The target was an archaeal DUF167 domain-containing protein: MRLKIKIHPSSSQEKILKISECEFEVWIKEKPIDGKANDSLEKFLKNYFKSKVKVIHGFTSRNKIVEVED

The starting binder was a nanobody, numbered here sequentially along its chain: QVQLQESGGGLVQAGGSLRLSCAASGNTDSIYNMGWYRQAPGKEREFVAAIFSRGTTEYADSVKGRFTISRDNAKNTVYLQMNSLKPEDTAVYYCASIDTGYWGQGTQVTVSS

Predicted complex (target, then binder):
């Protein structure tokens, strides 16, 4: 399942809001150019969805596509 | 469950001001982190502002310096003060409980030129 994720980087918070069935917004503490931001996002979403999550598009963008295993 | 109800929308001329309210009822344990979104006709819903449990705030670039989000914990209410309104601010404004995914029904804001 593919989801659109907009990140709010450099936030004081780690939070998530469901916009629609396939669209979420995520606040993360990491800066947008930090190579760890995608890893942190994947770990956060893995805990949220209880499934493996990979960033597949938008590796350096605030607007990402992730794949969530069924 | 929490119920969120927006109010304070209306018709206003460009340059004017409005204050929106988002009153929460029910299980208010889930209103610590709150946001405002808006949706114009034919467009996707977009982020406007957020206030978090520690009182820190975040804003969309398009509203910085014009909009202020605030909270009255005694009333379980979040506010959006909108100043220097522009026709492009015309939208239905929604409040949301972040992390829990509860949404209000929306309030219409119309800014005429």
């Amino acid at each position: 399942m593919r989801l659109k994720i907009k990140i709010h980087p450099s936030s004081s918070q780690e939070k998530i809001l469901k916009i629609s069935e396939c669209e979420f917004e995520v606040w993360i503490k990491e800066k947008p150019i930090d190579g760890k931001a995608n890893d942190s996002l994947e770990k956060f979403l893995k805990n949220y969805f209880k499934s493996k999550v990979k960033v597949i598009h938008g590796f350096t963008s605030r607007n990402k596509i992730v794949e969530v295993e069924d | 469950q929490v119920q969120l109800q927006e109010s304070g929308g209306g018709l206003v001329q460009a340059g004017g001001s409005l204050r929106l309210s988002c009153a929460a009822s029910g299980n208010t344990d889930s209103i610590y982190n709150m946001g405002w979104y808006r949706q114009a006709p034919g467009k996707e819903r977009e982020f406007v502002a957020a206030i978090f449990s520690r009182g820190t705030t975040e804003y969309a670039d398009s509203v910085k310096g014009r909009f202020t989000i605030s909270r009255d914990n005694a009333k379980n209410t979040v506010y959006l003060q909108m100043n220097s309104l522009k026709p492009e601010d015309t939208a239905v404004y929604y409040c949301a409980s972040i992390d829990t995914g509860y949404w209000g029904q929306g309030t219409q804001v119309t800014v005429s030129s």

All structures and binding effects below are computed estimates that only experiments could confirm.

The first candidate was N33D+D99Q. In the binder's CDR1, N33 only grazed target Q13 and K15, while D99 in CDR3 packed against K15, formed a salt bridge with it and hydrogen-bonded to the backbone of target I16. The candidate was predicted to bind much more tightly than the starting design and became the baseline. D33 now lay against K15 and supplied the salt bridge, while Q99 kept the K15 packing and the I16 hydrogen bonds. Dividing charge pairing and backbone recognition between two residues may have suited both interactions, although this comparison could not apportion the gain.

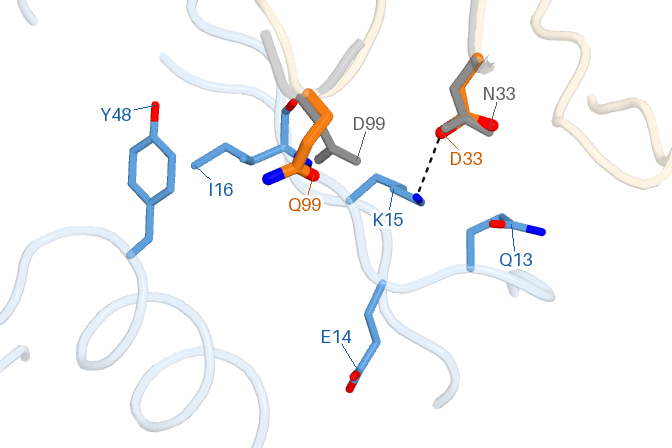
N33D+D99Q near target Q13, K15 and I16, with old side chains in gray, new ones in orange and target residues in blue. Here and below, any dashes link polar atoms that lie close in one sampled model; the description keeps to bonds found in a majority of the models.

With both edits carried forward, I98L changed a CDR3 residue that rested against target K15 and W27. The predicted effect was strongly negative. No reliable binding pose emerged, so the leucine's contacts could not be assigned. Leucine matches isoleucine in size and hydrophobicity but branches one carbon farther from the backbone, which suggested that shape mattered at this position.

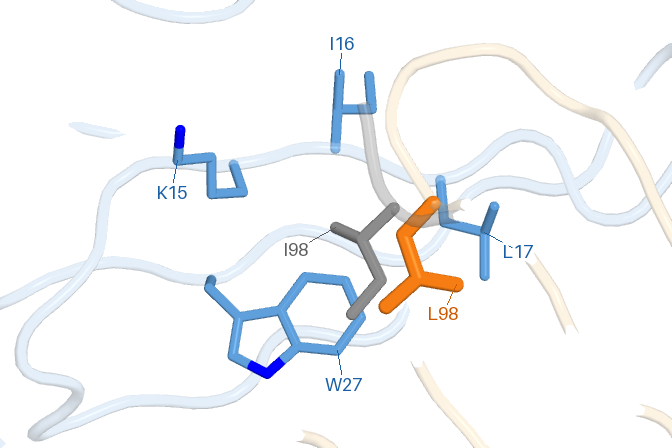
I98L laid onto the baseline pose, beside target K15, L17 and W27.

Q99W+G101M enlarged two CDR3 residues. Q99 had contacted target K15 and the I16 backbone, whereas G101 had only brushed target L17. This candidate scored far below the baseline, and its placement on the target was uncertain. Loss of the glutamine amide, added bulk or loss of glycine's flexibility could each have contributed.

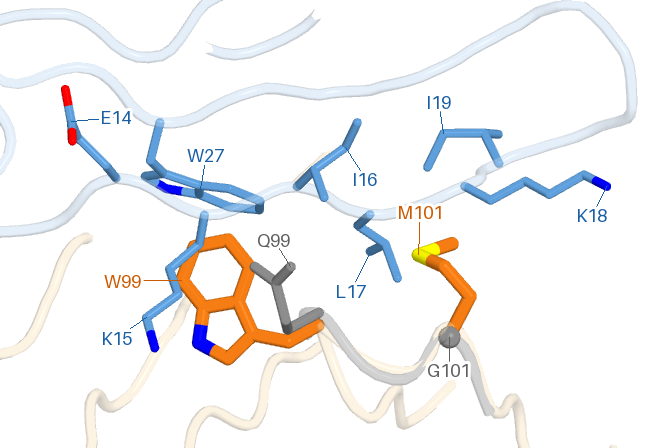
Q99W+G101M superimposed on the baseline pose, with target E14 through I19 and W27.

In D33W+I98L, tryptophan replaced the aspartate paired with target K15, and leucine replaced the isoleucine lying against K15 and W27. The combination was computed to be highly unfavorable. It gave no well-defined complex. Tryptophan cannot form a salt bridge, but I98L alone had already produced a large loss, leaving the cost of D33W unknown.

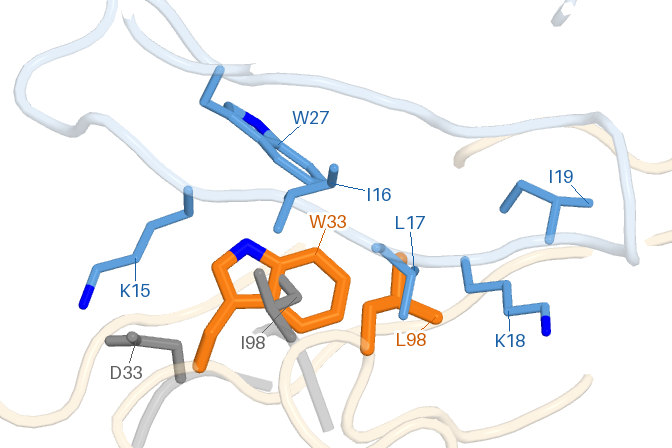
D33W+I98L placed on the baseline pose, near target K15, L17 and W27.

The single edit E58L fell in CDR2, where the glutamate had packed against target S11 and hydrogen-bonded to both S11 and W27. Binding was predicted to be much weaker than for the baseline, and the new contacts could not be modelled reliably. A leucine side chain cannot accept hydrogen bonds from a serine hydroxyl or an indole NH, so the edit probably deprived these target residues of a polar partner.

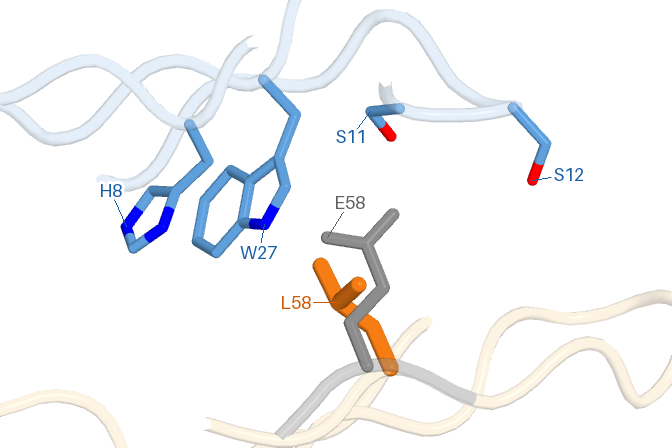
E58L with target H8, S11, S12 and W27.

D33N+I98L restored the original asparagine in place of the salt-bridge partner of target K15 and again altered the isoleucine touching K15 and W27. The pair scored far below the baseline. No dependable pose was obtained. Removing the charge may have hurt, but its effect could not be separated from that of I98L.

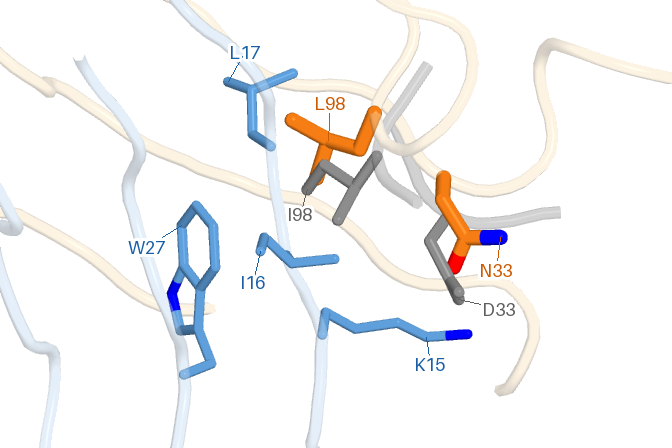
D33N+I98L beside target K15, I16, L17 and W27.

S97V+Q99V put two valines into CDR3. S97 had made only glancing contact with target L17, and Q99 had engaged target K15 and the I16 backbone. The predicted effect was large and negative. V97 remained at the margin of L17, while V99 kept the K15 packing and the backbone-to-backbone bond but lost the additional hydrogen bond to I16. Elsewhere, binder A96 and I98 lost their packing against L17 and K15, respectively, and framework W103 lost its hydrogen bond to the target K18 backbone. The two β-branched residues may have shifted the loop along the target strand.

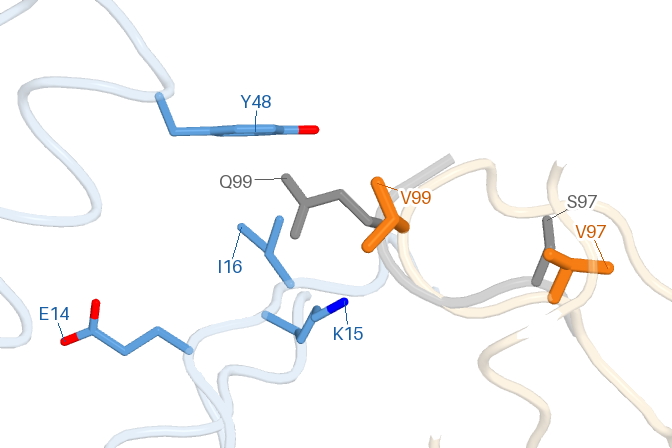
S97V+Q99V with target E14, K15, I16 and Y48.

F52Q+I98D exchanged two hydrophobic residues for polar ones. F52 in CDR2 had lain against target Q13 and W27, and I98 against K15 and W27. The candidate was predicted to bind far more weakly than the baseline and had no clear bound orientation. Loss of nonpolar surface around W27 was a plausible cause, though neither edit could be singled out.

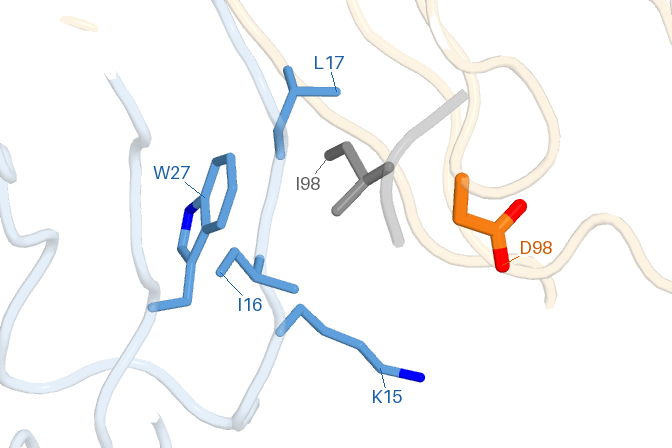
I98D, with the variant laid onto the baseline pose, near target K15, L17 and W27.

F52V kept the residue facing target Q13 and W27 hydrophobic but removed its ring. This edit was computed to be strongly unfavorable. V52 scarcely reached target K15 and W27, and framework F47 also lost its packing against W27. Binder E58 gave up its contacts with target S11 and instead packed against and hydrogen-bonded to H8. Valine was apparently too small to fill the space, allowing the neighboring contacts to rearrange.

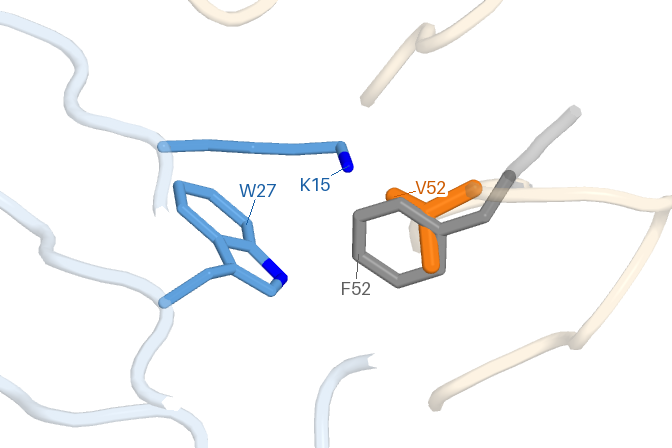
F52V near target K15 and W27, with the baseline binder laid onto the new pose.

D33W+F52L altered both the CDR1 aspartate paired with target K15 and the CDR2 ring that met Q13 and W27. It scored far below the baseline. The bound arrangement was too uncertain to interpret, and the missing charge, the bulk of tryptophan and the loss of the phenyl ring all remained possible explanations.

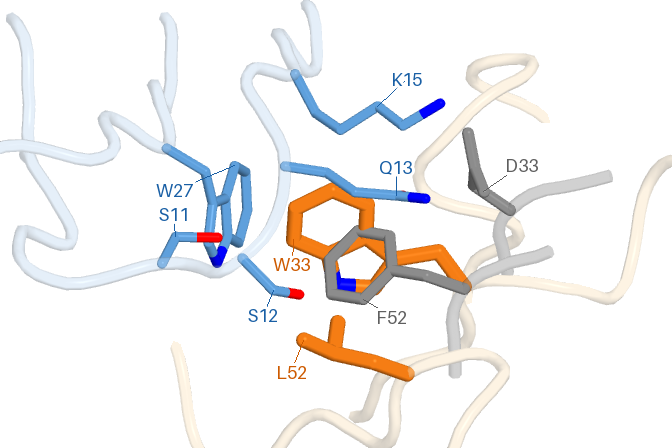
D33W+F52L with target S11, S12, Q13, K15 and W27.

I98L+Q99L placed leucines at adjacent CDR3 positions, which together had touched target K15, W27 and the I16 backbone. The predicted effect was strongly negative, and no trustworthy pose resulted. Because I98L was costly by itself, the pair revealed little about position 99.

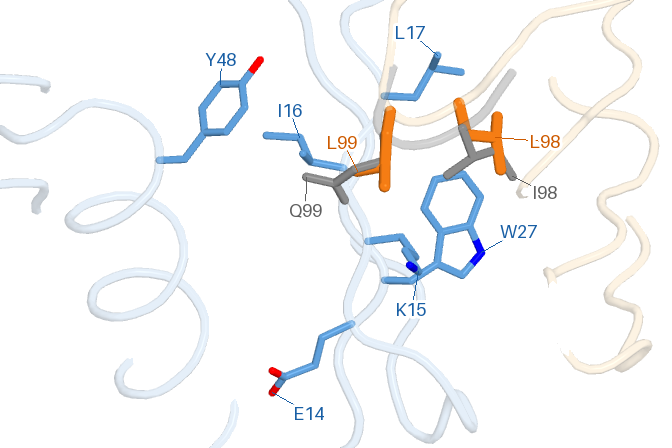
I98L+Q99L beside target K15, I16, L17 and W27.

S97P introduced proline at a CDR3 position that had only skimmed target L17. This candidate was predicted to bind much more weakly than the baseline. It could not be placed with confidence, and the serine's slight contact did not explain the loss. Proline restricts the backbone and lacks an amide hydrogen, so it may have disturbed the loop conformation that presented I98 and Q99.

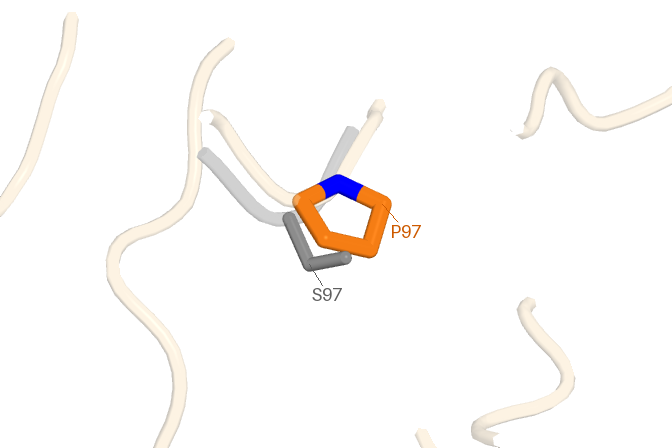
S97P, with no target residue close enough to be drawn.

Q99L alone replaced the glutamine that lay against target K15 and hydrogen-bonded to the I16 backbone. The edit was computed to be highly unfavorable, and the geometry of the complex was unresolved. Leucine is similar in size to glutamine but has no side-chain hydrogen-bonding groups, which suggested that the glutamine amide was a better match for the target backbone.

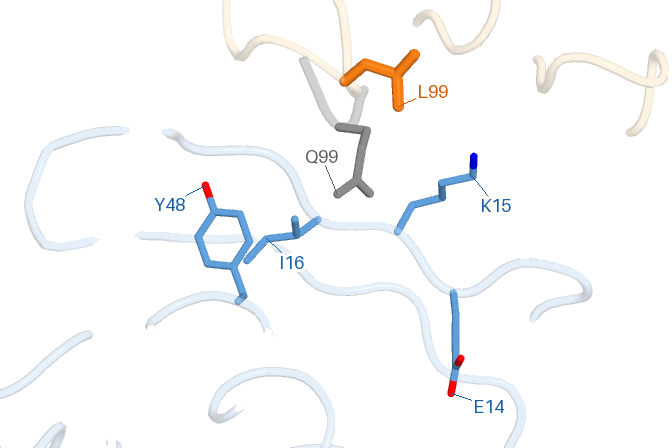
Q99L near target E14, K15, I16 and Y48.

D33E+A96V lengthened the acid paired with target K15 and enlarged the CDR3 alanine resting on target L17. The candidate scored below the baseline. E33 retained the packing and salt bridge, and V96 still met L17, but binder I98 lost its K15 packing and Q99 lost its hydrogen bonds to I16. Extra bulk at either position may have held CDR3 away from the strand, even though the edited residues kept their own partners.

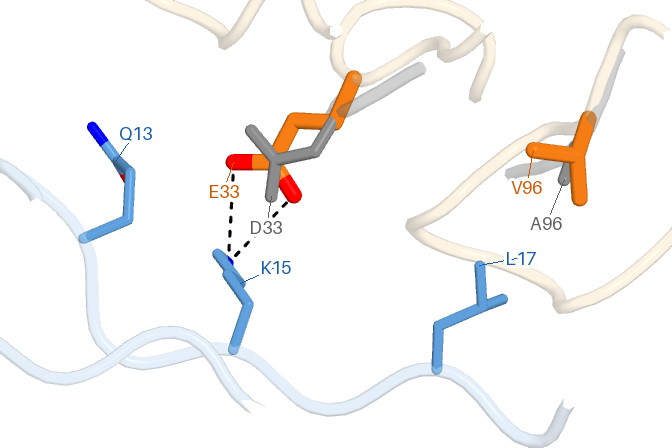
D33E+A96V with target Q13, K15 and L17.

In F52P+I98Q, proline replaced the CDR2 ring touching target Q13 and W27, and glutamine replaced the CDR3 isoleucine lying against K15 and W27. The predicted effect was strongly negative. No convincing complex was modelled. Both edits removed hydrophobic surface near W27, and proline may also have strained CDR2, but their contributions could not be separated.

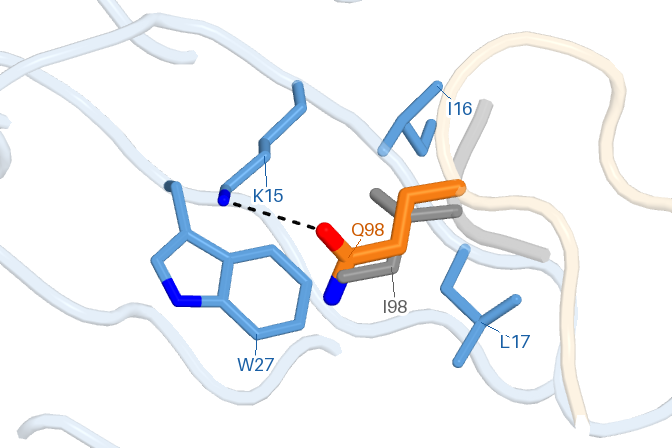
I98Q beside target K15, I16, L17 and W27.

R54D reversed the charge of a CDR2 residue that had made no persistent contact with the target. The predicted effect was positive, and this candidate became the new baseline. D54 hydrogen-bonded to target Q13, and nearby binder T56 gained a hydrogen bond to the same residue. The short carboxylate side chain probably offered a well-placed acceptor that arginine lacked, helping CDR2 settle against the target loop.

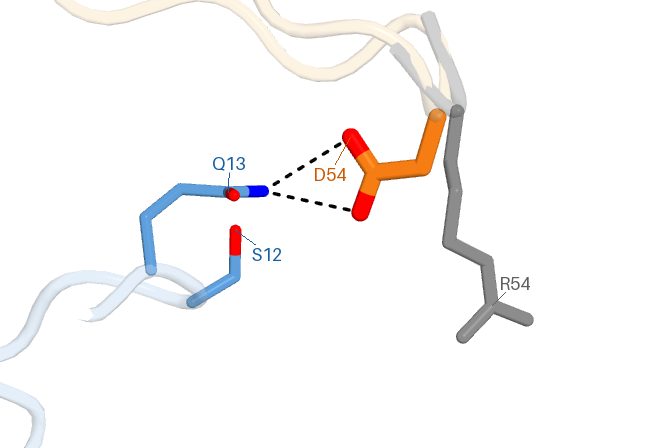
R54D near target S12 and Q13.

With R54D retained, F52W enlarged the ring that in this baseline contacted target Q13, K15 and W27. The candidate was predicted to bind more weakly. W52 met the same residues, but binder T56 lost its bond to Q13, and I98 packed against target L17 instead of K15. Taken with F52V, this suggested a space suited to phenylalanine, in which a larger ring displaced its neighbors.

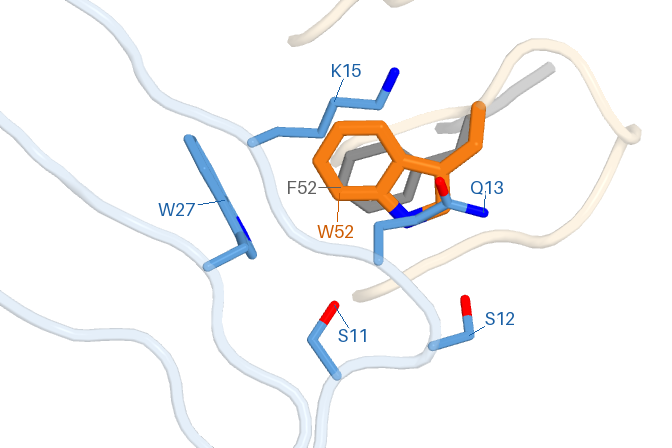
F52W among target S11, S12, Q13, K15 and W27.

D54Y put an aromatic side chain in place of the aspartate that hydrogen-bonded to target Q13. The edit was computed to be unfavorable. Y54 made no lasting contact with the target, and binder T56 lost its hydrogen bonds to both S12 and Q13. Like arginine, tyrosine was probably too long to position a polar group where this target loop could use it.

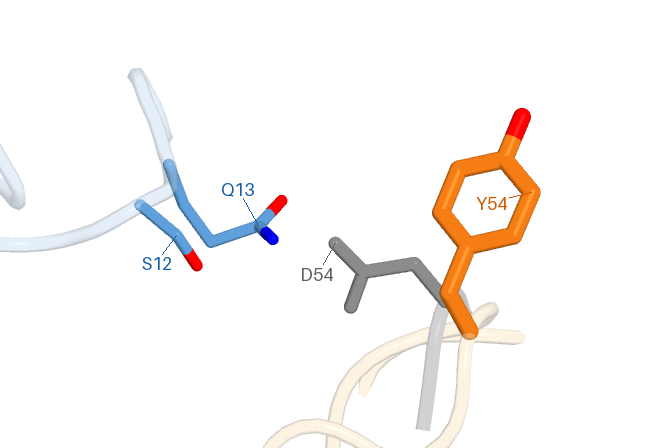
D54Y with target S12 and Q13.

Q99D returned the starting aspartate to CDR3, where the baseline's glutamine hydrogen-bonded to the backbone of target I16. This candidate scored far below the baseline. D99 formed a salt bridge with target K15 but lost the I16 hydrogen bonds. Binder D33 and F52 no longer packed against K15, and T56 lost its bond to target Q13, although D54 gained one to target S12. A second carboxylate may have competed with D33 for the lysine and drawn it out of position. The reversion showed that glutamine mattered to the prediction once D33 and D54 were present.

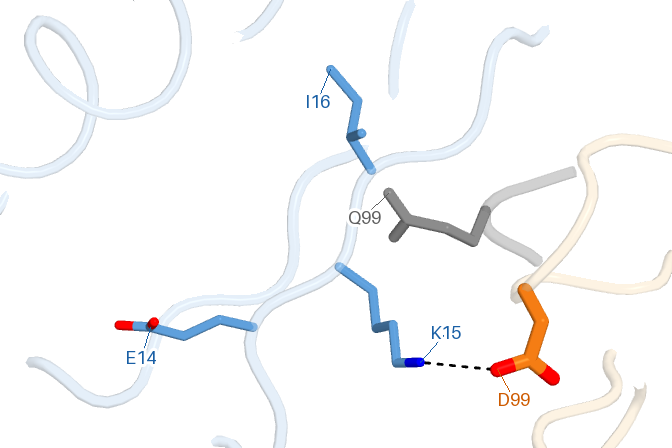
Q99D beside target E14, K15 and I16.

The best design overall carried N33D+R54D+D99Q. It was predicted to bind much more tightly than the starting nanobody, and its interface was modelled with moderate confidence. Its sequence was: QVQLQESGGGLVQAGGSLRLSCAASGNTDSIYDMGWYRQAPGKEREFVAAIFSDGTTEYADSVKGRFTISRDNAKNTVYLQMNSLKPEDTAVYYCASIQTGYWGQGTQVTVSS

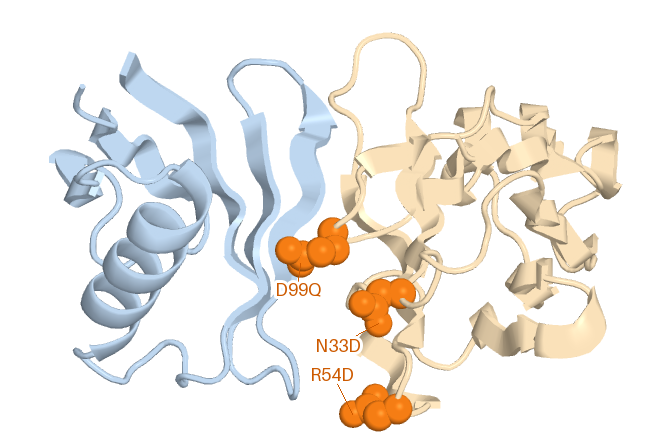
The final complex, with the target in pale blue, the binder in pale orange and the side chains changed by N33D+R54D+D99Q as orange spheres.

The predictions favored a binder that paired target K15 with one short acid, D33, and met the backbone of target I16 with a neutral amide residue, Q99. Around target K15 and W27 they favored closely fitted hydrophobic side chains: a phenyl ring at position 52 and a β-branched isoleucine at 98. The target loop from S11 to Q13 was best matched by hydrogen-bonding partners in CDR2, namely D54, T56 and E58, the last of which also bonded to W27. Binder A96 and framework Y37 and W103 covered target L17, with the two aromatics also reaching I19, while framework F47 lay against target H8 and W27, and E44 paired with target K4. These framework residues were never edited, so their importance was inferred from contacts alone.

The predictions disfavored a smaller or larger side chain at position 52, a long one at 54, leucine at 58, 98 or 99, proline at 97, and a second acid beside target K15 at 99. Enlarging positions 33 and 96 together was also unfavorable. Even edits that preserved charge or hydrophobicity scored poorly, suggesting that this site called for side chains matched in length and shape as well as chemistry.